Editing an antibody Fv against a fibronectin-binding protein

The target is a fibronectin-binding protein from Paracoccaceae: MDKFRRGMLVALAALPLVQGAQAQGVGLSGAYVAYGLNPDGSAYQGDVTIIHAGQSVAMTWRIGNDTYRGEGTLEGRVLSVNWGDGQPVIYVVMPNGALHGTWADGTALEKLVPD

The starting Fv, with heavy (HC) and light (LC) chains each numbered sequentially: VH: QVQLVQSGAEVKKPGASVKVSCKASGYTITNANLSWVRQAPGQGLEWMGVIDPEGDTKYAQKLQGRVTMTTDTSTSTAYMELRSLRSDDTAVYYCARNGFPIKGVWGQGTTVTVSS VL: DIQMTQSPSSLSASVGDRVTITCRASEDISRFLSWYQQKPGKAPKLLIYAASTLQTGVPSRFSGSGSGTDFTLTISSLQPEDFATYYCQQSNRGYTFGQGTKLEIK

Backbone model:
């Protein structure tokens, strides 16, 4: 009768699905701390959430009060994410689970460390 | 190619409401925070509020429940409604994709005139 | 709301001058500070973000510095097209603007 019992746990169902995605060995779903360098070399820090299903990746950045969302594709160890300005953010997935990337057409850097 | 195109000028009487639209092209409206900013004649820029990609909002304290900001993802359009208009709400209203590192994109502005 | 105070409110300068505009935040905003230029009848134009990073296409005579509560916009050699009003904006909590600095060319 009640798949809404699972839906009654809407927030909790989302939490188990996030945990289940982490357990699926896809490796990218979860929370990260972003450590970045702007084009002028100045540093920034933020939080990133990744949702990874199949080849598709959705990312949310929170940097200061700003929130950004992007969607992209993981092919092998290369993640390419479009965040709405025509130039993608490109990450390499490192063996330790961190993501090392670049944005602003290669002039800025960003590292994502699992939280 | 990212653009924000706003609805046309409005003339309103005190006590009315106005709803300004802001259509995004070149991206999905929910890819970044979107702010609304107004500027009264001869005055500075005044931040009104922001709507985030999840539809959550934060408004400037001064506008205390007179303002509602929404998005319609299917049309890639944001809306700002200001209620209980007063003459000091006469201003140019802008939507702006928040100026984070790569691009600062502003709409062309919408003039709202509130007069008796 | 975080208050942003610009100084001076207006200034006059000659072509070629070095111009400095300051902005003070009412609380620590880290480097979440932008500078905008606005000419009459136009939407604001982003010049600098993250306190010191120059927006693409902005002339290198513009520079920004600071962190925490005190920030500076500098124009190293003023040009005739730099006549405008300049605003700082914090984006640490909300997106409040300074009151503006009107730059007039002598």
């Amino acid at each position: 009768m009640d798949k809404f019992r699972r839906g009654m746990l809407v927030a909790l169902a989302a939490l188990p699905l996030v945990q289940g995605a982490q357990a699926q060995g896809v490796g990218l779903s979860g929370a990260y701390v972003a450590y970045g360098l702007n084009p002028d070399g100045s540093a920034y820090q933020g939080d990133v959430t990744i949702i990874h299903a199949g080849q598709s990746v959705a990312m949310t950045w929170r940097i200061g009060n700003d929130t950004y969302r992007g969607e992209g594709t993981l092919e092998g160890r290369v993640l390419s994410v479009n965040w709405g300005d025509g130039q993608p953010v490109i990450y390499v997935v490192m063996p330790n689970g961190a993501l090392h990337g670049t944005w602003a057409d290669g002039t800025a850097l960003e590292k994502l460390v699992p939280d | 190619q990212v653009q924000l195109v706003q609805s046309g000028a409005e003339v309103k009487k005190p006590g009315a409401s106005v709803k300004v639209s802001c259509k995004a092209s070149g991206y999905t409206i929910t890819n970044a925070n979107l702010s609304w900013v107004r500027q009264a004649p001869g005055q500075g820029l005044e931040w009104m509020g922001v709507i985030d990609p999840e539809g959550d909002t934060k408004y400037a304290q001064k506008l205390q429940g007179r303002v509602t900001m929404t998005t319609d993802t299917s049309t890639s359009t944001a809306y700002m409604e200001l209620r209980s208009l007063r003459s000091d709400d006469t201003a140019v209203y802008y939507c702006a994709r928040n100026g984070f590192p790569i691009k600062g994109v502003w709409g062309q502005g919408t003039t709202v005139t509130v007069s008796s | 709301d975080i208050q942003m105070t610009q100084s001076p409110s207006s200034l006059s300068a000659s072509v070629g001058d070095r111009v400095t505009i300051t902005c003070r935040a009412s609380e620590d905003i880290s480097r979440f500070l932008s500078w905008y230029q606005q000419k009459p009848g136009k939407a604001p134009k982003l010049l600098i973000y993250a306190a010191s990073t120059l927006q693409t296409g902005v002339p290198s005579r513009f520079s920004g510095s600071g962190s925490g509560t005190d920030f500076t916009l500098t124009i190293s050699s003023l040009q005739p097209e730099d006549f405008a009003t300049y605003y700082c904006q914090q984006s640490n909590r909300g997106y409040t603007f300074g009151q503006g600095t009107k730059l007039e060319i002598k």

All structures and binding effects described here come from computation, and none has been measured.

What happens when HC P53E, HC I102V and LC S52K are made together? The proline rests against target T67 and R69, the isoleucine against W83 and D85, and the serine hydrogen-bonds to D40. Predicted binding is far weaker, with no reliable placement of the antibody. No single edit can be blamed, and the start remains the working design.

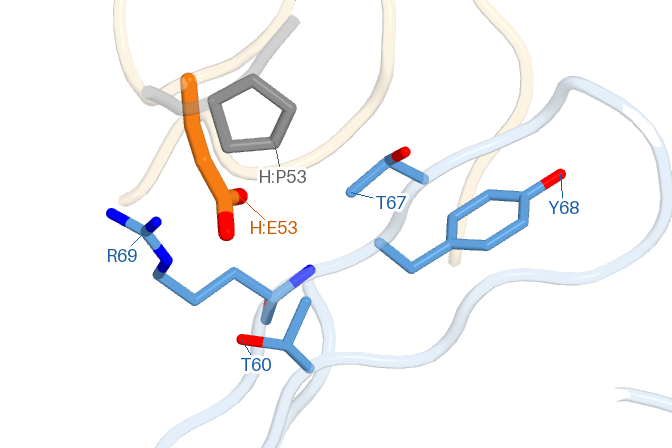
HC P53E overlaid on the earlier pose near target T67, Y68 and R69, with the old side chain gray, the new orange and target residues blue. The close-ups each come from a single predicted structure, whose polar contacts are dashed; the text goes by what most predictions agree on, which may be fewer bonds.

How does HC N33F fare? This asparagine lies against target D66 and T67 and hydrogen-bonds to the backbone of N65 and T67. The variant scores far below the working design, and its pose is uncertain. A phenyl ring cannot supply the amide's hydrogen bonds and may be too large here.

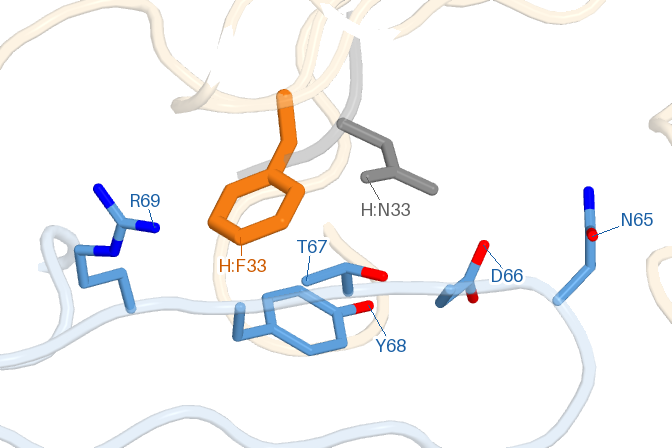
HC N33F overlaid on the earlier pose near target N65, D66 and T67.

What about LC T53V, where threonine touches target P39 and hydrogen-bonds to D40? The edit is computed to be favorable and joins the working design. Valine loses the hydrogen bonds but lies against N38, P39 and D40. With a methyl replacing the hydroxyl, close packing on this loop apparently outweighs the polar contacts.

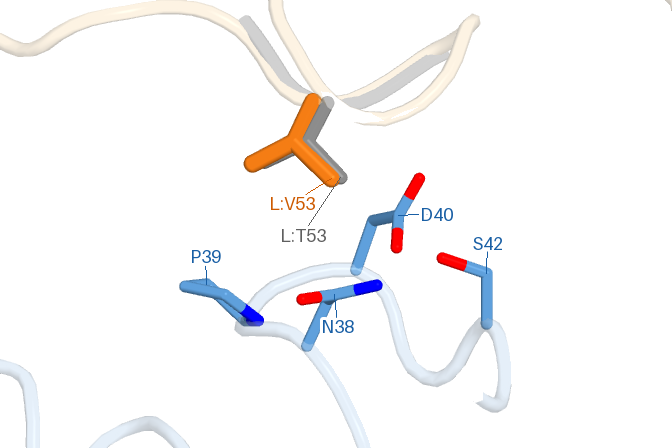
LC T53V beside target N38, P39, D40 and S42.

Does HC T30A matter, given that the threonine only grazes target R69? Predicted binding is about the same, and the edit is set aside. Alanine grazes R69 too, suggesting that this side chain contributes little.

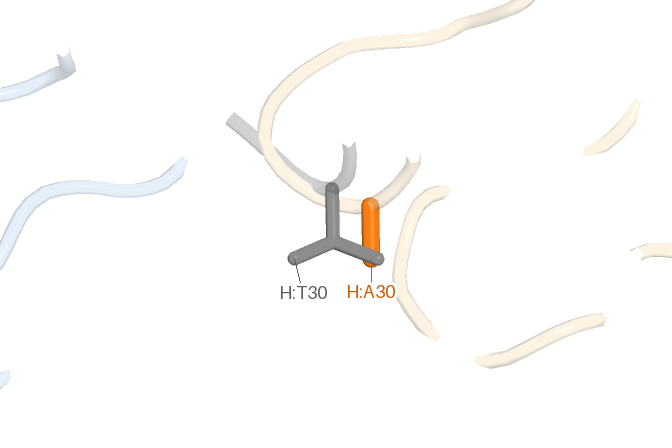
HC T30A, with no target residue close enough to draw.

What follows from combining HC Y27F, P53T and N98I? The tyrosine meets target G84, the proline meets T67 and R69, and the asparagine brushes D66. This step scores about level and is not kept. Phenylalanine retains G84, threonine adds Y68, and isoleucine has no lasting contact. HC F100 gains contacts while HC I102 loses target D85, so gains and losses may cancel.

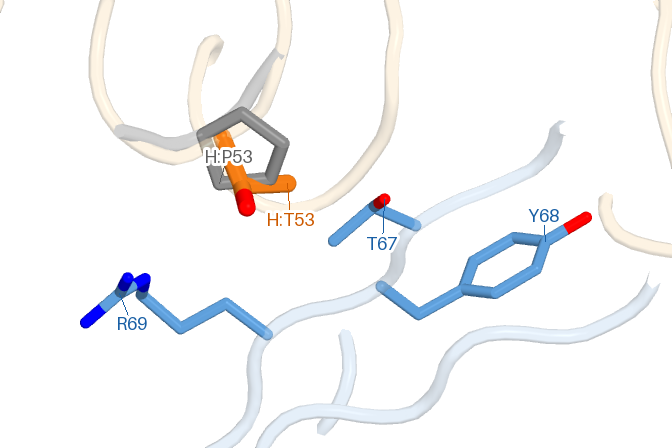
HC P53T beside target T67, Y68 and R69.

And HC D52T with LC N92R and LC G94H? The aspartate has no stable target partner, while both LC residues bond to target N65 through their backbones. The prediction hardly moves, so the working design stands. Threonine still finds no partner, histidine keeps its backbone bond, and arginine only skims G64 and N65. The new side chains seem to add little.

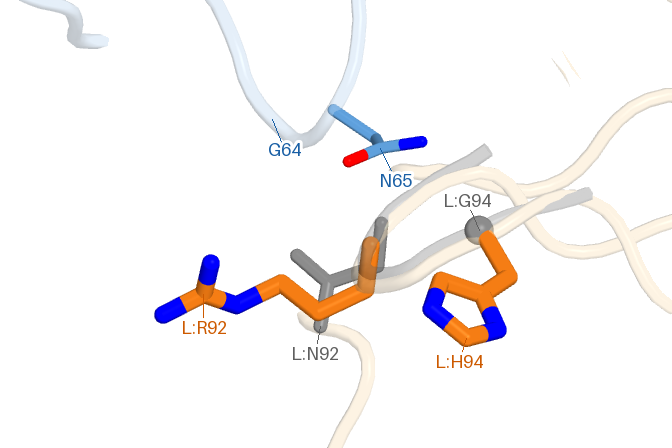
LC N92R and G94H beside target G64 and N65.

What does LC Y95N do, where tyrosine leans on target N65 and hydrogen-bonds to D66? The variant is predicted to bind worse. Asparagine just brushes N65, probably being too short to replace either the ring's packing or the bond to D66.

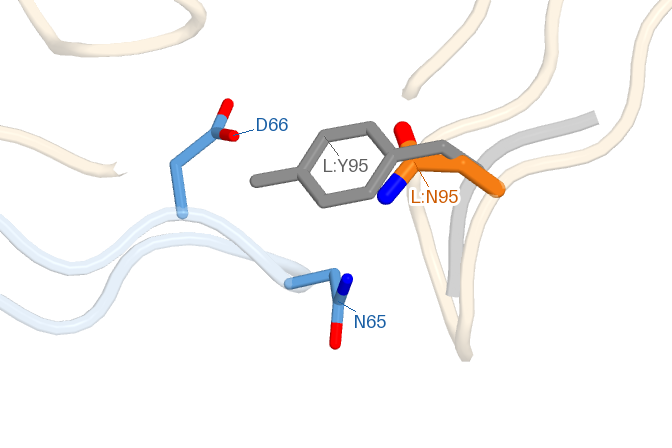
LC Y95N beside target N65 and D66.

HC K103 makes no consistent contact with the target, so what should we expect from K103Y? It is computed to be strongly unfavorable, and no dependable pose emerges. The contacts do not explain this result.

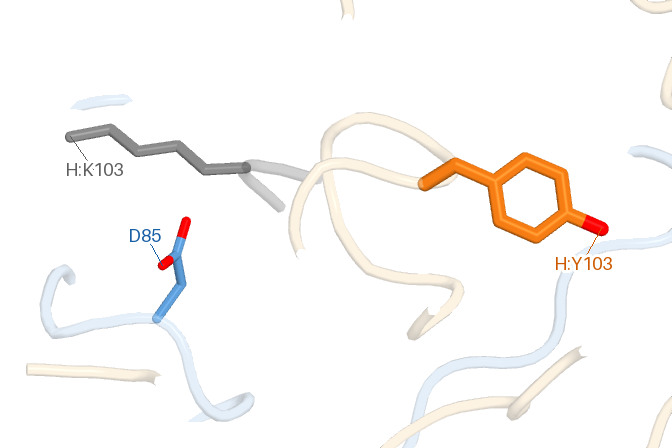
HC K103Y overlaid on the earlier pose near target D85.

How do HC T30V, P53Y and R97M fare together? The threonine grazes target R69, the proline sits against T67 and R69, and the arginine currently has no firm contact. Predicted binding is much weaker, with the pose unresolved. Tyrosine might crowd the target strand, but this step cannot separate the edits.

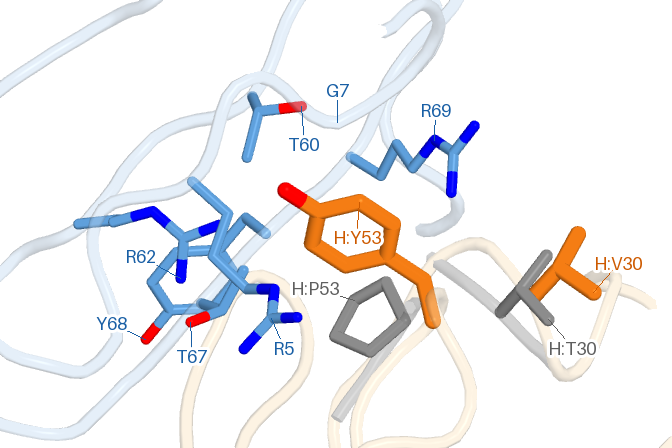
HC P53Y and T30V overlaid on the earlier pose near target R62, T67 and R69.

What if HC A32Q lengthens a side chain lying against target Y68? It scores about the same and is not carried forward. Glutamine keeps that contact and LC Y95 settles against target D66, so there appears to be room but little reward for filling it.

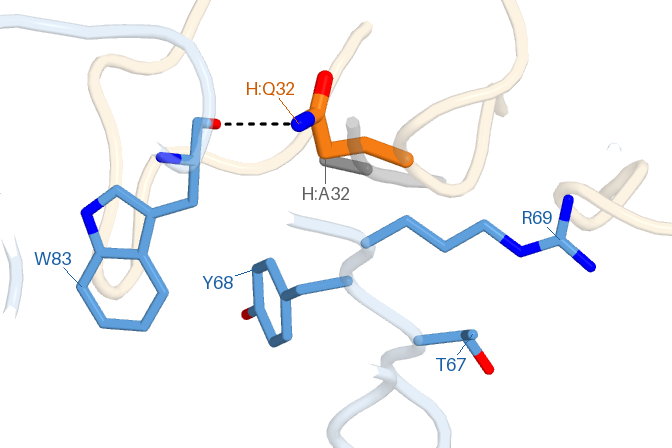
HC A32Q beside target T67, Y68, R69 and W83.

How does the interface respond to HC I102H, where isoleucine touches target W83 and D85? Predicted binding is stronger, and the working design takes the edit. Histidine lies against Y68 and W83 and hydrogen-bonds to the W83 backbone, while HC F100 gains packing against target Y44 and I63. A flat, polar ring plausibly suits both the aromatic neighbors and the available backbone.

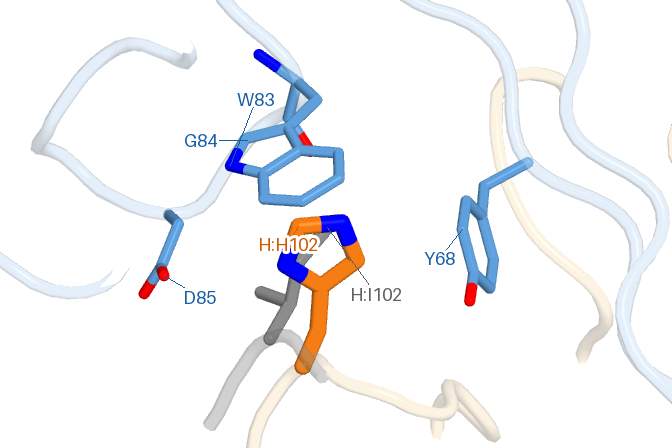
HC I102H beside target Y68, W83, G84 and D85.

What comes of HC A32N, LC V53T and LC N92Y? The alanine now skims target T67 and Y68, the valine covers N38 through D40, and the asparagine brushes N65. The combination scores below the working design. HC N32 stays marginal, LC Y92 bonds to target D2, and LC T53 bonds to target D40 and S42 but loses packing on N38 and P39. That fits the earlier preference for valine, though the other edits may share the cost.

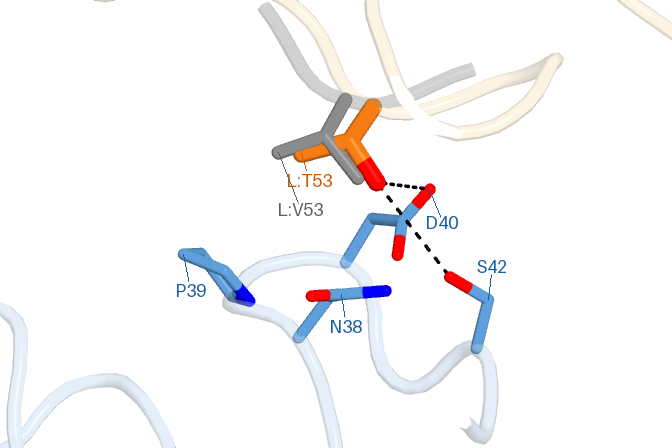
LC V53T beside target N38, P39, D40 and S42.

Suppose LC N92Y comes instead with LC S91Y and HC N98K: what then? Both LC residues lightly touch target N65, and the HC asparagine brushes D66. Predicted binding is essentially unchanged, and none is kept. Lysine forms a salt bridge with D66, LC Y91 meets D66 and bonds to the N65 backbone, and LC Y92 stays peripheral. Contacts lost elsewhere, including HC F100 against target N38, may offset these gains.

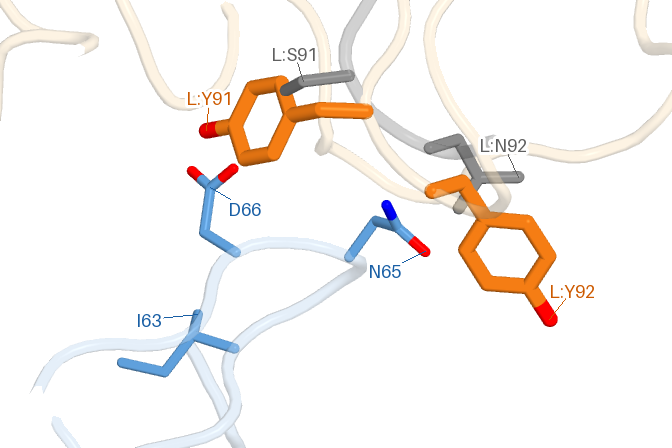
LC S91Y and N92Y beside target I63, N65 and D66.

What about HC N33H, which puts a polar ring where asparagine bonds to the backbone of target N65 and T67? The variant is predicted to bind far worse and cannot be placed reliably. As with phenylalanine, the likely problem is losing the amide's particular size and bonding geometry.

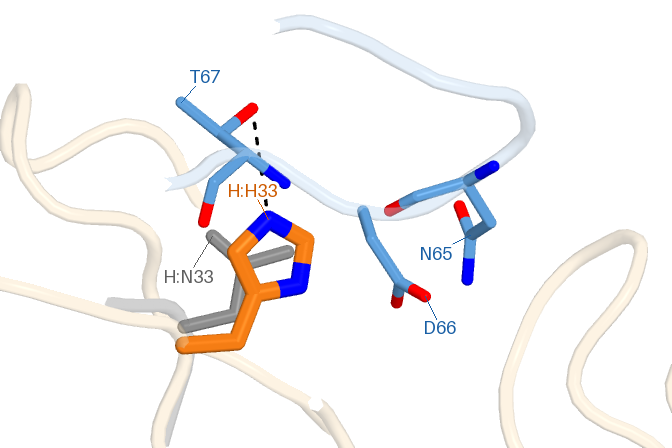
HC N33H beside target N65, D66 and T67.

What is the joint effect of HC N33R, F100W and H102A? The asparagine holds target N65 and T67; the phenylalanine touches N38, Y44 and I63, with backbone bonds to D66 and Y68; the histidine engages Y68 and W83. The set is computed to be highly unfavorable. Arginine bonds to N65 but loses T67, tryptophan keeps similar partners, and alanine merely grazes Y68 and D85. The losses at HC 33 and 102 are plausible causes, though neither is isolated.

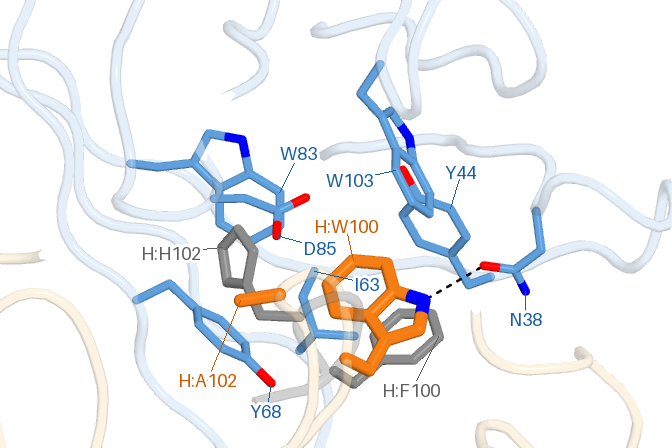
HC F100W and H102A among target Y44, I63, Y68 and W83.

Where do HC T30A, HC P101N and LC R31N lead? The threonine grazes target R69, the proline nestles against Y68, W83 and W103, and the arginine skims D40, S42 and A43. This step scores above the working design, and all three edits are kept. LC N31 bonds to the target A43 backbone, HC N101 retains Y68 and W83, and HC F100 takes over W103. LC N92 and G94 also gain backbone bonds to target N65. Alanine still only grazes R69 and was neutral alone, so one or both asparagines probably supply the gain.

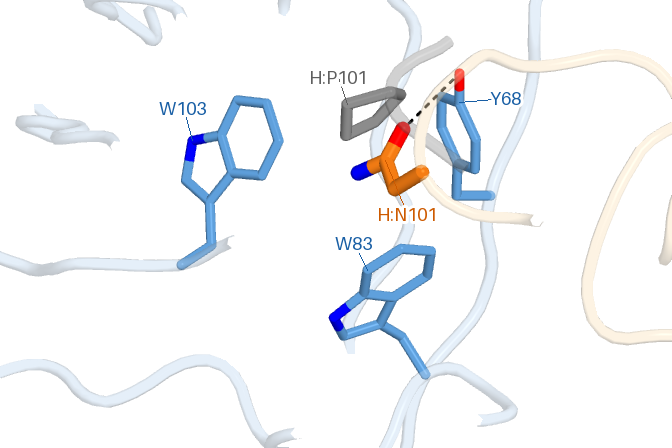
HC P101N beside target Y68, W83 and W103.

How does HC P53D fare, placing an acid where proline touches target T67 and R69? Predicted binding is far weaker, with no trustworthy pose. Despite the nearby arginine, a charge may be costly at this packed position, especially beside the already acidic HC E54.

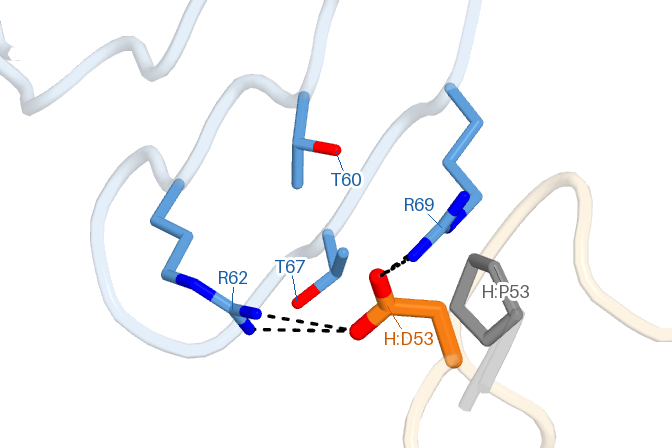
HC P53D overlaid on the earlier pose near target R62, T67 and R69.

What does LC N92Y do alone, now that the asparagine shares a backbone hydrogen bond with target N65? It is computed to be unfavorable and is dropped. Tyrosine keeps that bond, so the contacts leave the loss unexplained.

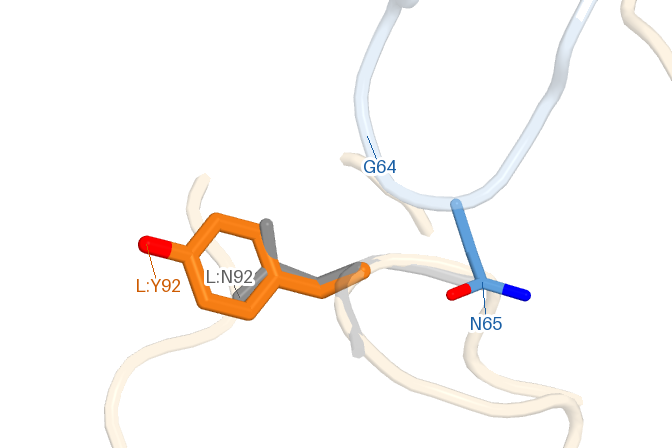
LC N92Y beside target G64 and N65.

The best design overall carries HC T30A, P101N and I102H with LC R31N and T53V. Its interface is modelled with confidence, and it is predicted to bind far better than the start: VH: QVQLVQSGAEVKKPGASVKVSCKASGYTIANANLSWVRQAPGQGLEWMGVIDPEGDTKYAQKLQGRVTMTTDTSTSTAYMELRSLRSDDTAVYYCARNGFNHKGVWGQGTTVTVSS VL: DIQMTQSPSSLSASVGDRVTITCRASEDISNFLSWYQQKPGKAPKLLIYAASVLQTGVPSRFSGSGSGTDFTLTISSLQPEDFATYYCQQSNRGYTFGQGTKLEIK

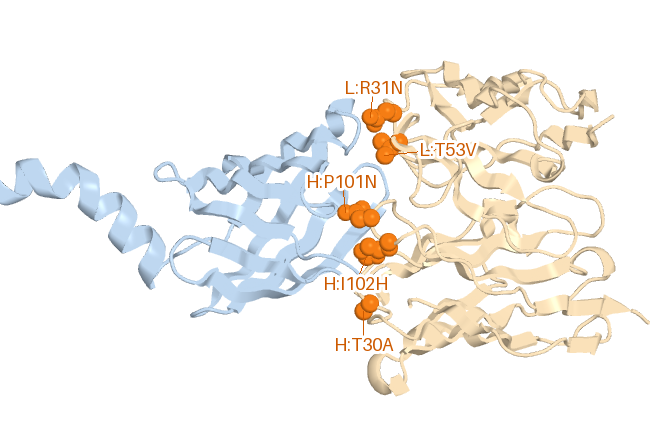
The final complex, with the target pale blue, the binder pale orange and side chains that differ from the start as orange spheres.

What, then, does this target want? The predictions favor hydrogen bonds along its backbone from N65 to R69, supplied by HC N31, HC N33 and the backbones of HC F100 and the LC loop around N92. They favor asparagine specifically at HC 33 and the reach of tyrosine at LC 95. Nearby, HC E54 pairs with target R69 and LC F32 covers target I63 and G64.

Against the target's aromatic Y68, W83 and W103, they favor HC F100 and N101, with histidine's polar ring at HC 102, although its contacts are not prominent in the final model. Around target N38 to A43, they favor a small nonpolar valine at LC 53, accompanied by hydrogen bonds from LC S52 and N31.

The predictions argue against larger residues at HC 33 and tyrosine at HC 103 or LC 92. HC 53 appears best kept compact and uncharged, since threonine is tolerated while every variant with an acid or tyrosine there scores far lower. Extra contacts, even salt bridges, do not guarantee stronger predicted binding.